# Editing an antibody against archaeal Gar1

The surface this antibody covers on Gar1, an archaeal protein of the H/ACA RNA-protein complex, takes in the greasy start of the chain and neighbouring loops and strands dotted with charges. Every structure and binding effect here is predicted from computer-built interfaces, with nothing measured.

Target: MLLFKSMGLLGKVLHLSKSGNIIVSSSKIRKLPRTGAKTFDSDRNTVGKISEVFGPVSSPYISVKPVKKDNDTLLGKMVYV

Starting antibody Fv: VH: QVQLQHSGGGLEQPGGSLRISCAASGFNFDDYGSSWVRQAPGKGLQWVSTIIPDPEDTHYADSVRGRFTVSRDTSKNMVYLQMNSLRVEDTALYYCVKSRDTRQFWGQGTLVTVSS VL: DIQMTQSPATLSVSPGETVTLSCRASQSIDNFLAWYRHKAGQAPMILVSGASNRHSGAPARFSGSGYGTEFTLTITSLQSEDFAVYYCLQYFTFSTTFGQGTKVEVK

A model of the two together, with the target as the first chain:
């Protein structure tokens, strides 16, 4: 990315939940995103919408309800808002 | 006085490895993204790789993914590009670029030549 | 990947003329488009980002326009340093791509 910020980093995908939601580890987020916000991969494909924010105040986890069913390829990848 | 100083270029054979470096001085680049952009002889500019700090986020052009690794050493104000499994088409002048918001700084480039 | 196509490939003009360079994206990139000038023997120089936002250090004679897939750079009253190669760049995705360049040369 030669120019700064076409998308803001949300965090790294840790795992899928039992219900199939994508669990993102957020670190050093200054402003928590809103529930319902769209999320994207590095190619600006829609990953899903934020359903909840939970866990430690300083490094919360973010649950994303995905737009598609099979998300194993996102494990370890970054997600953006 | 801002300076982006290149090092590590040279001649290598296909299949070989080379590490090129970019040293920054005269400015605080801790919050800057760092990119490598190359230009092959007679060709246009091609983005190669980017590293964004804190938390670290790296990106690669498809043509180099799996072969090149971008990294940084913040304590030394250095950015590196480790180039493995070199190919003839990797021959180019490699530029180091520092960018944040609307500010950009470009080095003068280092030449990498890959030939048998 | 998003392909960026520039036209014309080469433009032969005289100093003082006004020229318009074109850049087309293979899909919408909103306004995430930058323009660069690259003089031989020098590092590239950013002129415009956000399709129309002139960078500090870029002369006022440069102006950019466009949204979506079609973008232009206009250079009024060409100066000697403007005979160079110009690149557009999309940064809509992290897999950012340059166009192939437009060479502006003296007639």
């Amino acid at each position: 990315m030669l120019l700064f910020k076409s998308m803001g980093l949300l965090g790294k995908v840790l795992h899928l939940s039992k219900s199939g939601n994508i669990i993102v580890s957020s670190s050093k987020i200054r402003k928590l995103p809103r529930t319902g916000a769209k999320t994207f991969d590095s190619d600006r494909n829609t990953v899903g919408k934020i359903s909840e924010v939970f866990g430690p105040v300083s490094s919360p986890y973010i649950s994303v309800k995905p737009v598609k069913k099979d998300n194993d390829t996102l494990l370890g990848k970054m997600v953006y808002v | 006085q801002v300076q982006l100083q290149h090092s590590g270029g040279g001649l290598e054979q296909p299949g070989g490895s080379l590490r090129i470096s970019c040293a920054a001085s005269g400015f605080n680049f801790d919050d800057y993204g760092s990119s490598w952009v190359r230009q092959a002889p007679g060709k246009g500019l091609q983005w190669v790789s980017t590293i964004i700090p804190d938390p670290e986020d790296t990106h690669y052009a498809d043509s180099v993914r799996g072969r090149f690794t971008v990294s940084r050493d913040t304590s030394k104000n250095m950015v590196y590009l480790q180039m493995n499994s070199l190919r003839v088409e990797d021959t180019a002048l490699y530029y180091c670029v520092k960018s944040r918001d609307t500010r950009q700084f470009w080095g003068q480039g280092t030449l990498v030549t890959v030939s048998s | 990947d998003i392909q960026m196509t520039q036209s014309p490939a080469t433009l032969s003009v005289s100093p003082g003329e006004t020229v318009t360079l074109s850049c087309r994206a293979s899909q919408s990139i909103d306004n995430f488009l930058a323009w660069y000038r690259h003089k031989a023997g020098q590092a590239p120089m950013i002129l415009v980002s956000g399709a129309s936002n002139r960078h500090s250090g870029a002369p006022a004679r440069f102006s950019g326009s466009g949204y979506g897939t079609e973008f232009t750079l206009t250079i009024t009253s060409l100066q000697s340093e403007d005979f160079a190669v110009y690149y557009c760049l999309q940064y809509f995705t992290f897999s950012t791509t340059f166009g192939q360049g437009t060479k502006v040369e003296v007639k």

Numbering runs sequentially along each chain. Antibody residues carry VH or VL, and residues without a prefix belong to Gar1.

At the outset, VL F94 rests against M7, S42 and Y80, while VL Y91 and VL F92 hydrogen-bond through backbone to S6 and R44, respectively. VH D57 and VH H59 hydrogen-bond to Y80, and VH D54 pairs with K28. Each mutant is built on the best design so far and compared with it.

1. Does the mutant with VL Y91M, F92Q and T93R weaken or strengthen association with Gar1? Prediction: it weakens it greatly. These CDR-L3 positions originally meet L3, S6, D43 and R44, but the mutant has no reliable placement. Losing adjacent aromatic rings may remove support for the loop, and the starting design stays.

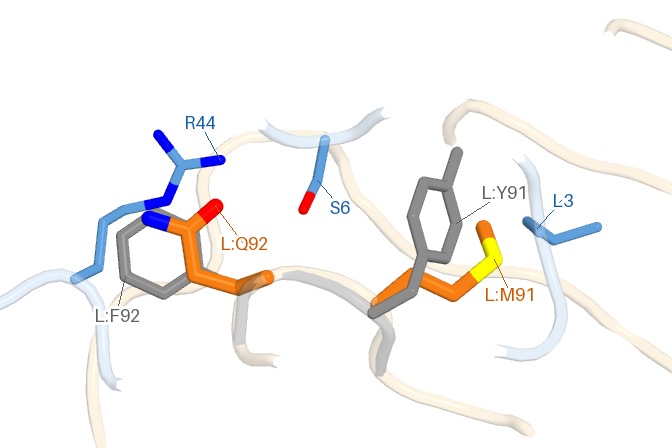
VL Y91M and F92Q overlaid on the earlier pose near L3, S6 and R44, with old side chains gray, new ones orange and target residues blue. In every panel, a dashed line is a polar contact in that particular model; some don't hold up in repeat predictions, and the text doesn't count them.

2. Should VH S35H and T50G with VL F32Y go into affinity maturation? Prediction: no, they seem to undermine binding badly. Neither VH position has a lasting contact beforehand, while VL F32 lies against S6. Tyrosine adds a hydroxyl that needs room and a partner, but without a trustworthy pose the cause remains open.

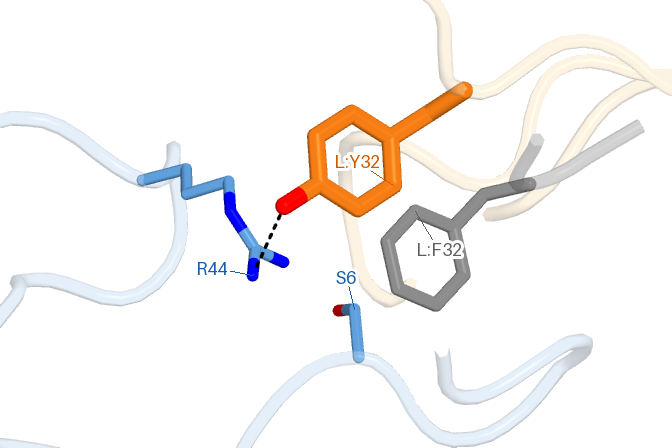
VL F32Y beside Gar1 S6 and R44.

3. What do VH R100K with VL L89I and F94G do to affinity? Prediction: they lower it sharply. Only VL F94 has steady contacts to lose, against M7, S42 and Y80. Glycine removes its ring and loosens the backbone that bonds to S42, which may be why no convincing complex emerges.

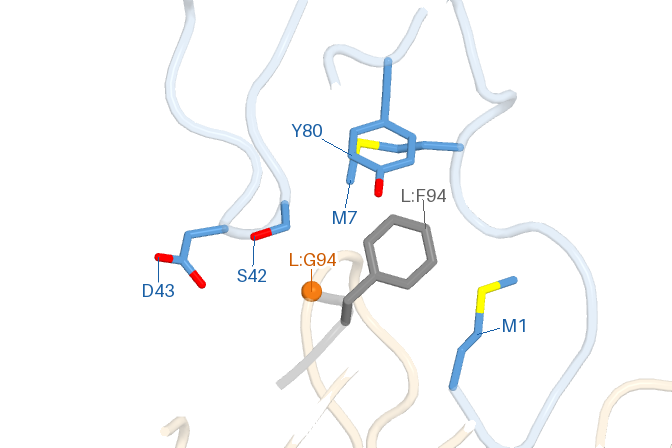
VL F94G overlaid on the earlier pose near M7, S42 and Y80.

4. True or false: the mutant with VH D57N plus VL F32Y and S95W binds about as well as the best design so far? Prediction: false, it binds far worse. Asparagine removes the charge from a hydrogen-bond partner of Y80, and tryptophan adds bulk where serine only grazes D43. The pose is uncertain, and VL F32Y, shared with mutant 2, is another suspect.

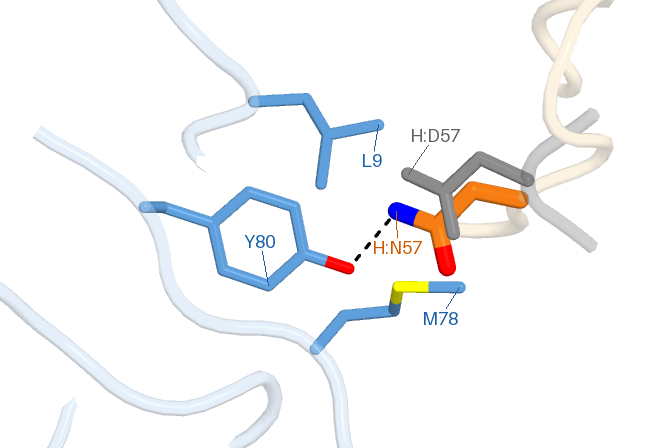
VH D57N beside Gar1 L9, M78 and Y80.

5. Is VH R100Y with VL F32L, F92L and S95A a gain or a loss for binding? Prediction: seemingly a heavy loss, with no dependable pose. The leucines replace rings lying against S6 and R44. They keep the greasy character, so the missing flat faces could be the problem.

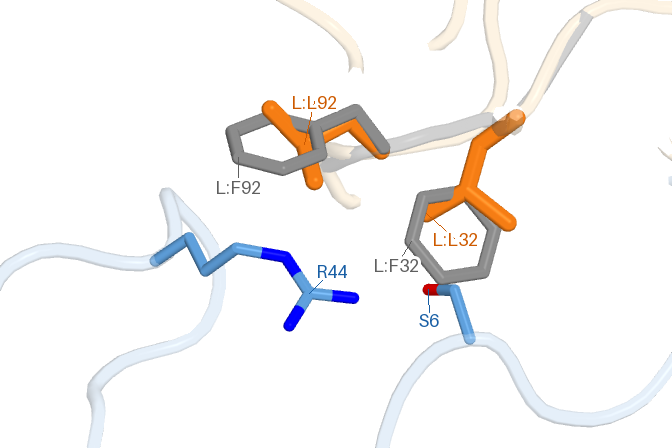
VL F92L and F32L overlaid on the earlier pose near S6 and R44.

6. Do VL A34V, F92Y and F94L weaken or strengthen the association? Prediction: they strengthen it. VL V34 packs against F4, where alanine only brushed L3, and VL I46 and VL Y91 also give up L3 as contacts gather around F4. VL Y92 keeps R44 and adds a backbone hydrogen bond to S6, while VL L94 keeps its old partners and reaches M1. Better nonpolar fit is a plausible reason, and all three edits carry forward.

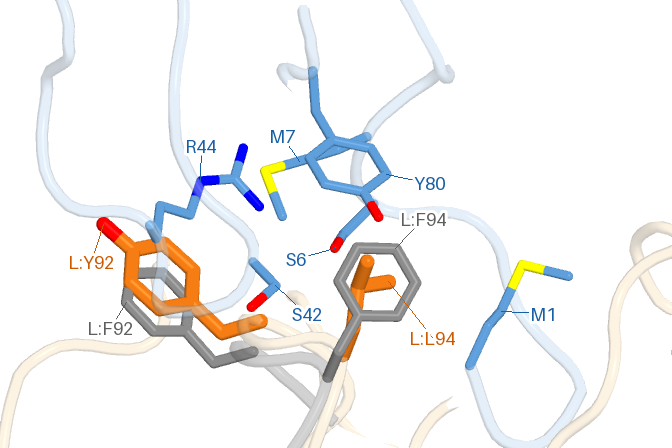
VL F94L and F92Y among Gar1 M1, S6, M7, S42, R44 and Y80.

7. Should VH R103E with VL D30G and V34A go into affinity maturation? Prediction: no, they seem to undermine binding. The first two positions make no steady contact before or after. Restoring alanine at VL 34 loses F4, as do VL I46 and VL S49, and a new salt bridge from VH D54 to R30 apparently cannot compensate.

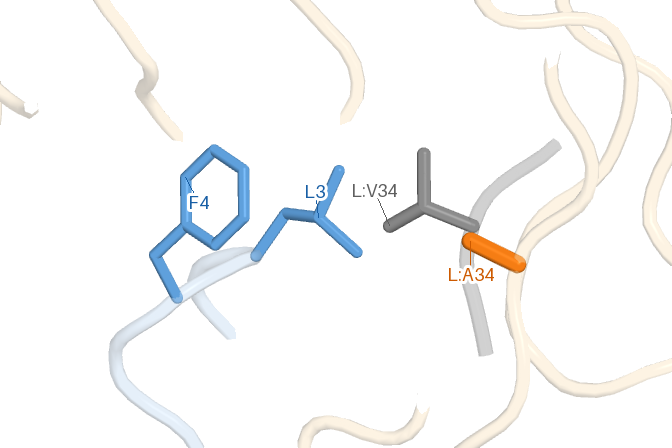
VL V34A beside Gar1 L3 and F4.

8. What do VH T50I and D101I with VL V34F do to affinity? Prediction: they lower it steeply, leaving the pose unresolved. VH T50 by now hydrogen-bonds to the M1 backbone, which an isoleucine side chain cannot do. Phenylalanine at VL 34 may crowd F4, and VH 101 loses its charge at the edge of L3 and F4.

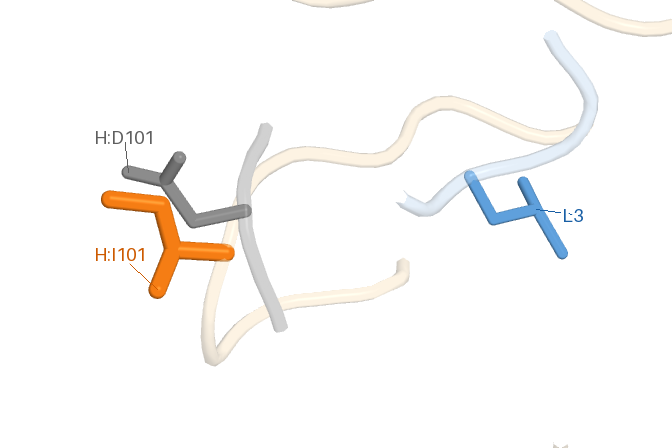
VH D101I overlaid on the earlier pose near L3.

9. True or false: VH S35P and D101E with VL Y91P and T96S leave binding about the same? Prediction: false, it is far worse. VH S35 hydrogen-bonds to the M1 backbone, and VL Y91 covers F4, K5 and S6. Proline removes those side chains and restricts the backbone, a likely reason that no credible pose appears.

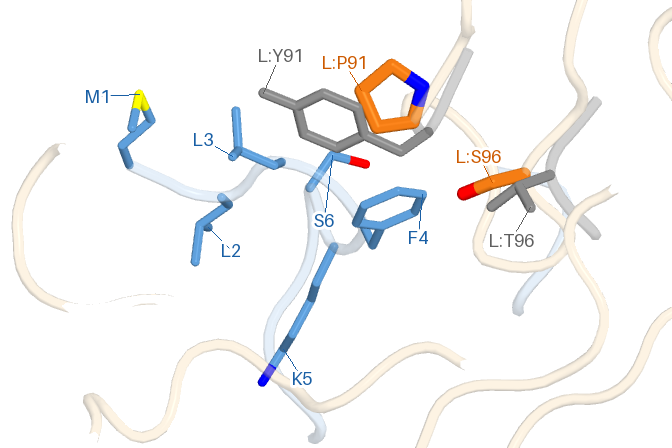
VL Y91P and T96S along Gar1 M1 to S6.

10. Is VH S35A with VL S49T and T93N a gain or a loss? Prediction: seemingly a loss. VL T49 still meets F4, VL N93 still meets D43, and VL F32 picks up R44. Alanine at VH 35, however, gives up the hydrogen bond to M1 and merely skims L3, making the missing hydroxyl the most visible suspect.

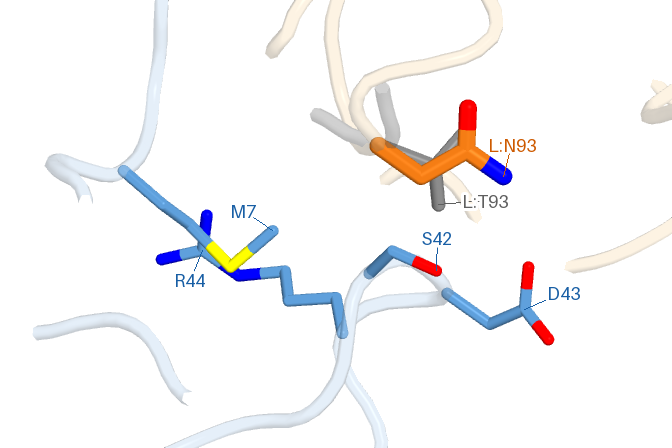
VL T93N near Gar1 S42, D43 and R44.

11. Do VL L89Q, Y92L and S95G weaken or strengthen the association? Prediction: they weaken it greatly, and the placement is unreliable. Glutamine puts a polar group where leucine touches L2, and glycine may slacken CDR-L3 near D43. As in mutants 1 and 5, the ring against R44 is gone, hinting that VL 92 prefers an aromatic residue.

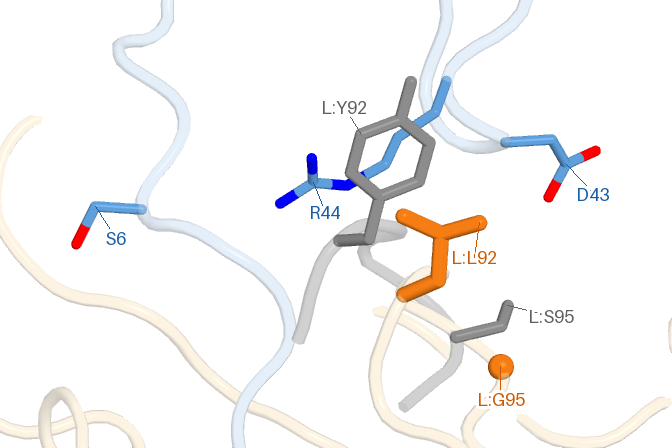
VL Y92L and S95G near Gar1 S6, D43 and R44.

12. Should VH T50D and V97I with VL S49L go into affinity maturation? Prediction: yes, they seem to boost binding. VH D50 hydrogen-bonds to the backbone of both M1 and L2, where threonine reached only M1, and a carboxylate is well suited to exposed amides at a chain's start. VL L49 offers F4 a greasier neighbour, and VL L89 now touches F4 too. VH I97 has no steady contact here, but all three carry forward.

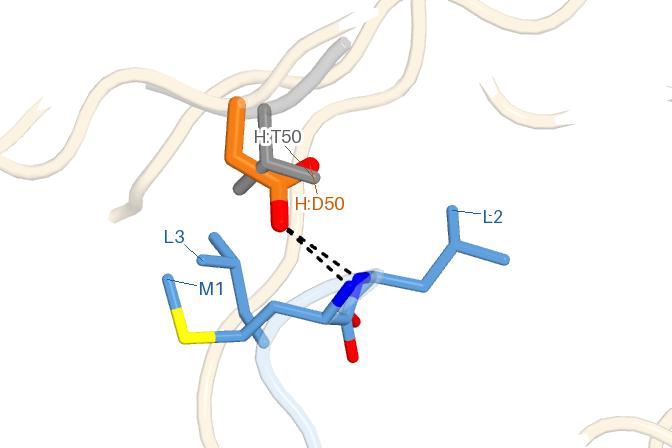
VH T50D beside Gar1 M1, L2 and L3.

13. What do VH D54G, S99R and Q104E with VL L89Y do to affinity? Prediction: they lower it drastically. VH S99 sits against L3 and VL L89 against F4, while the other two positions only brush Gar1. Arginine and tyrosine may overfill this nonpolar patch, although no reliable pose is available to show it.

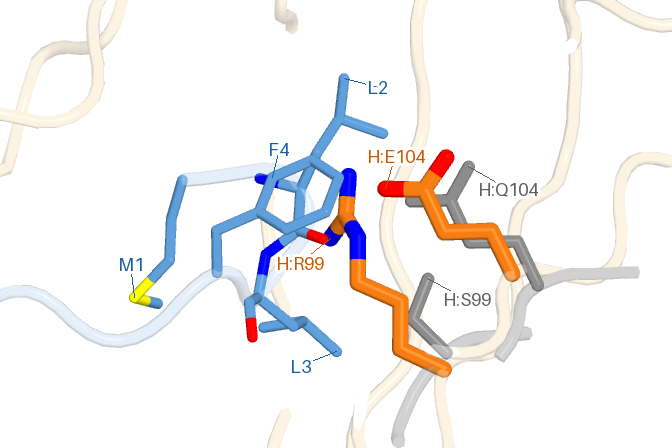
VH S99R and Q104E overlaid on the earlier pose near L3 and F4.

14. True or false: VH D50T and I52G with VL Y92F leave binding about the same? Prediction: true. The antibody shifts, and VH 50 and VH 52 leave M1 for the vicinity of K5. VL F92 keeps R44 but loses the bond to S6. Meanwhile VH D54 gains L9 and S27, and VH E56 forms a salt bridge with K12. Gains and losses may cancel, and the edits are not kept.

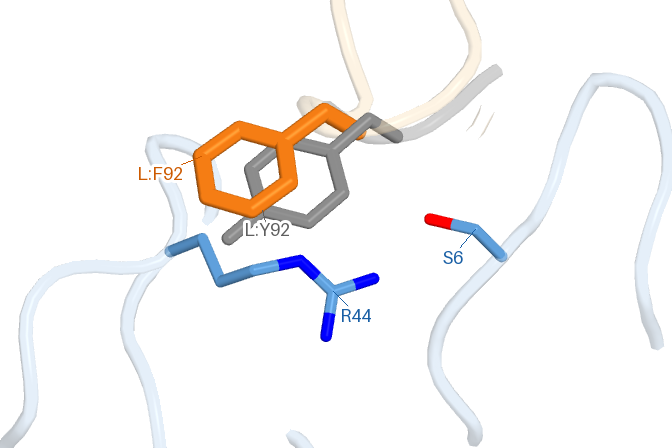
VL Y92F beside Gar1 S6 and R44.

15. Is VH S35R, D57E and D101G a gain or a loss? Prediction: seemingly a large loss, with no settled pose. Glutamate keeps the charge at VH 57 but lengthens its reach, possibly spoiling the bond to Y80. Arginine brings bulk and charge close to L2 and L3, and glycine strips VH 101 of its side chain.

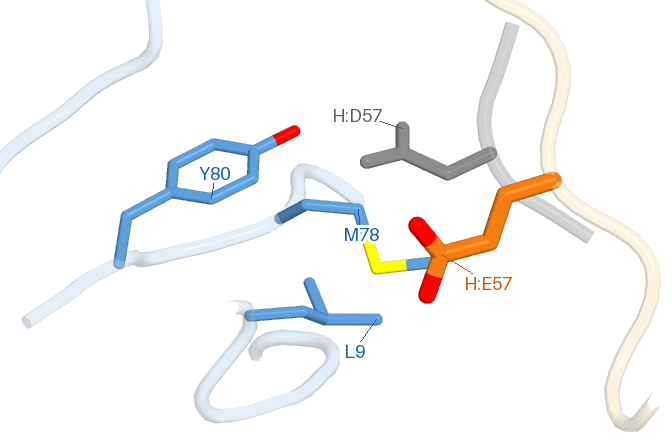
VH D57E overlaid on the earlier pose near L9, M78 and Y80.

16. Do VH G33A, S34L and I52G with VL T96S weaken or strengthen the association? Prediction: they strengthen it. VH A33 gains contact with L2, VH L34 grazes L3, and VL S96 adds a hydrogen bond to the M1 backbone. VH G52 lets go of M1 and the pose shifts, bringing VH D54 to L9 and S27 and VH E56 to K12. Mutant 14 gains those same contacts, suggesting that their shared glycine permits the move. All four edits carry forward.

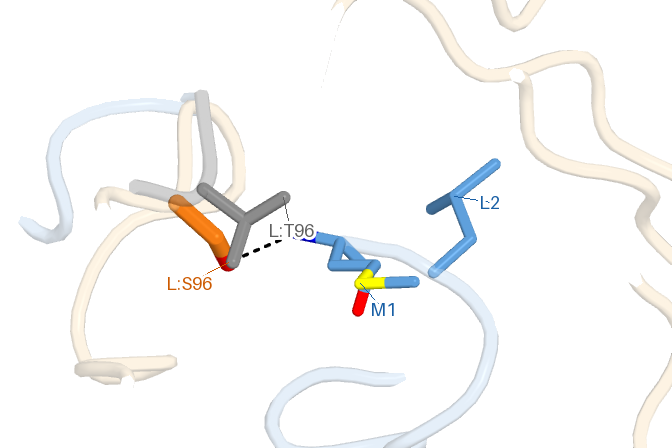
VL T96S beside Gar1 M1 and L2.

17. Should VH N28T, P53D and T58L go into affinity maturation? Prediction: yes, they seem to boost binding. None of the new residues holds a steady contact, and the old proline only brushed K28, so the effect looks indirect. VH D31 now forms a salt bridge with K5, VH D30 packs against K5, and VH S35 meets M1, though VH A33 loses L2. All three are kept.

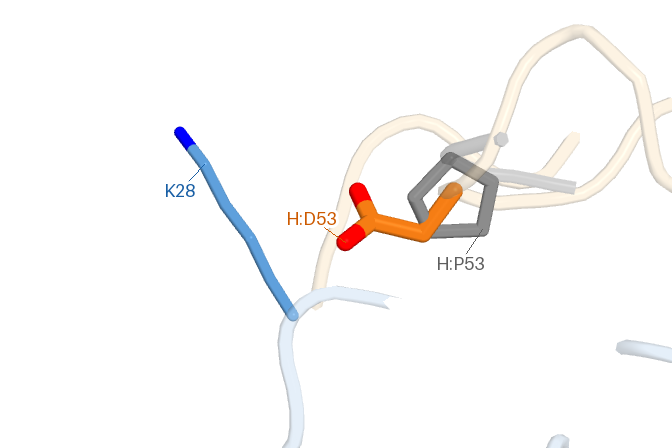
VH P53D with Gar1 K28.

18. What do VH E56D and Q104N with VL L94F do to affinity? Prediction: they lower it sharply. VH D56 still pairs with K12, VH N104 still skims F4, and VL F94 keeps all of leucine's partners. VH D30 loses K5, but the contacts do not explain so large a drop, and the edits are left behind.

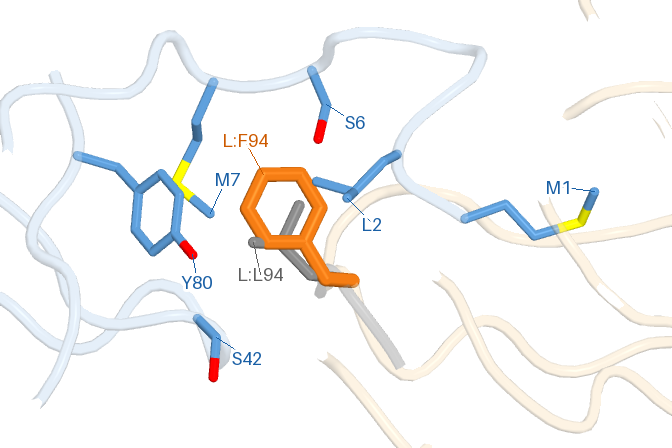
VL L94F among Gar1 M1, L2, M7, S42 and Y80.

The overall best is mutant 17, predicted to bind far better than the starting antibody, with a confidently modelled interface. It carries VH N28T, G33A, S34L, T50D, I52G, P53D, T58L and V97I, and VL A34V, S49L, F92Y, F94L and T96S.

Final design: VH: QVQLQHSGGGLEQPGGSLRISCAASGFTFDDYALSWVRQAPGKGLQWVSDIGDDPEDLHYADSVRGRFTVSRDTSKNMVYLQMNSLRVEDTALYYCIKSRDTRQFWGQGTLVTVSS VL: DIQMTQSPATLSVSPGETVTLSCRASQSIDNFLVWYRHKAGQAPMILVLGASNRHSGAPARFSGSGYGTEFTLTITSLQSEDFAVYYCLQYYTLSSTFGQGTKVEVK

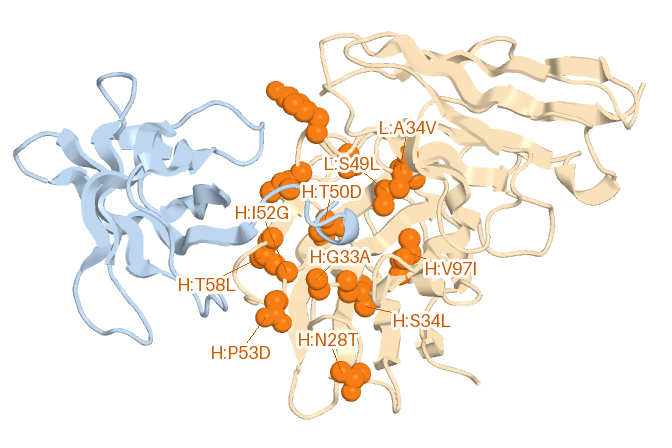
The final complex, with Gar1 pale blue, the antibody pale orange and side chains that differ from the start as orange spheres.

What does Gar1 want from a binder? Every mutant combines edits, so single-position preferences are inferences. The predictions favor enclosing M1 to F4, with short polar side chains at VH 50 and VL 96 (aspartate and serine) bonding to the backbone, and valine at VL 34 and leucines at VL 49 and VL 89 surrounding F4.

They also favor aromatic rings at VL 32, 91 and 92 along S6 and R44, and leucine at VL 94 against L2, M7, S42 and Y80. Aspartate at VH 57 and histidine at VH 59 hold Y80, while acidic residues at VH 31 and VH 56 answer K5 and K12.

The predictions argue against stripping the rings from VL 91 and 92, putting glycine at VL 94, or changing VL F32 or VH D57. Above all, they suggest keeping VH 35, VH 99, VL 34 and VL 89 compact, since bulky replacements around Gar1's first few residues turn up repeatedly in mutants with large predicted losses.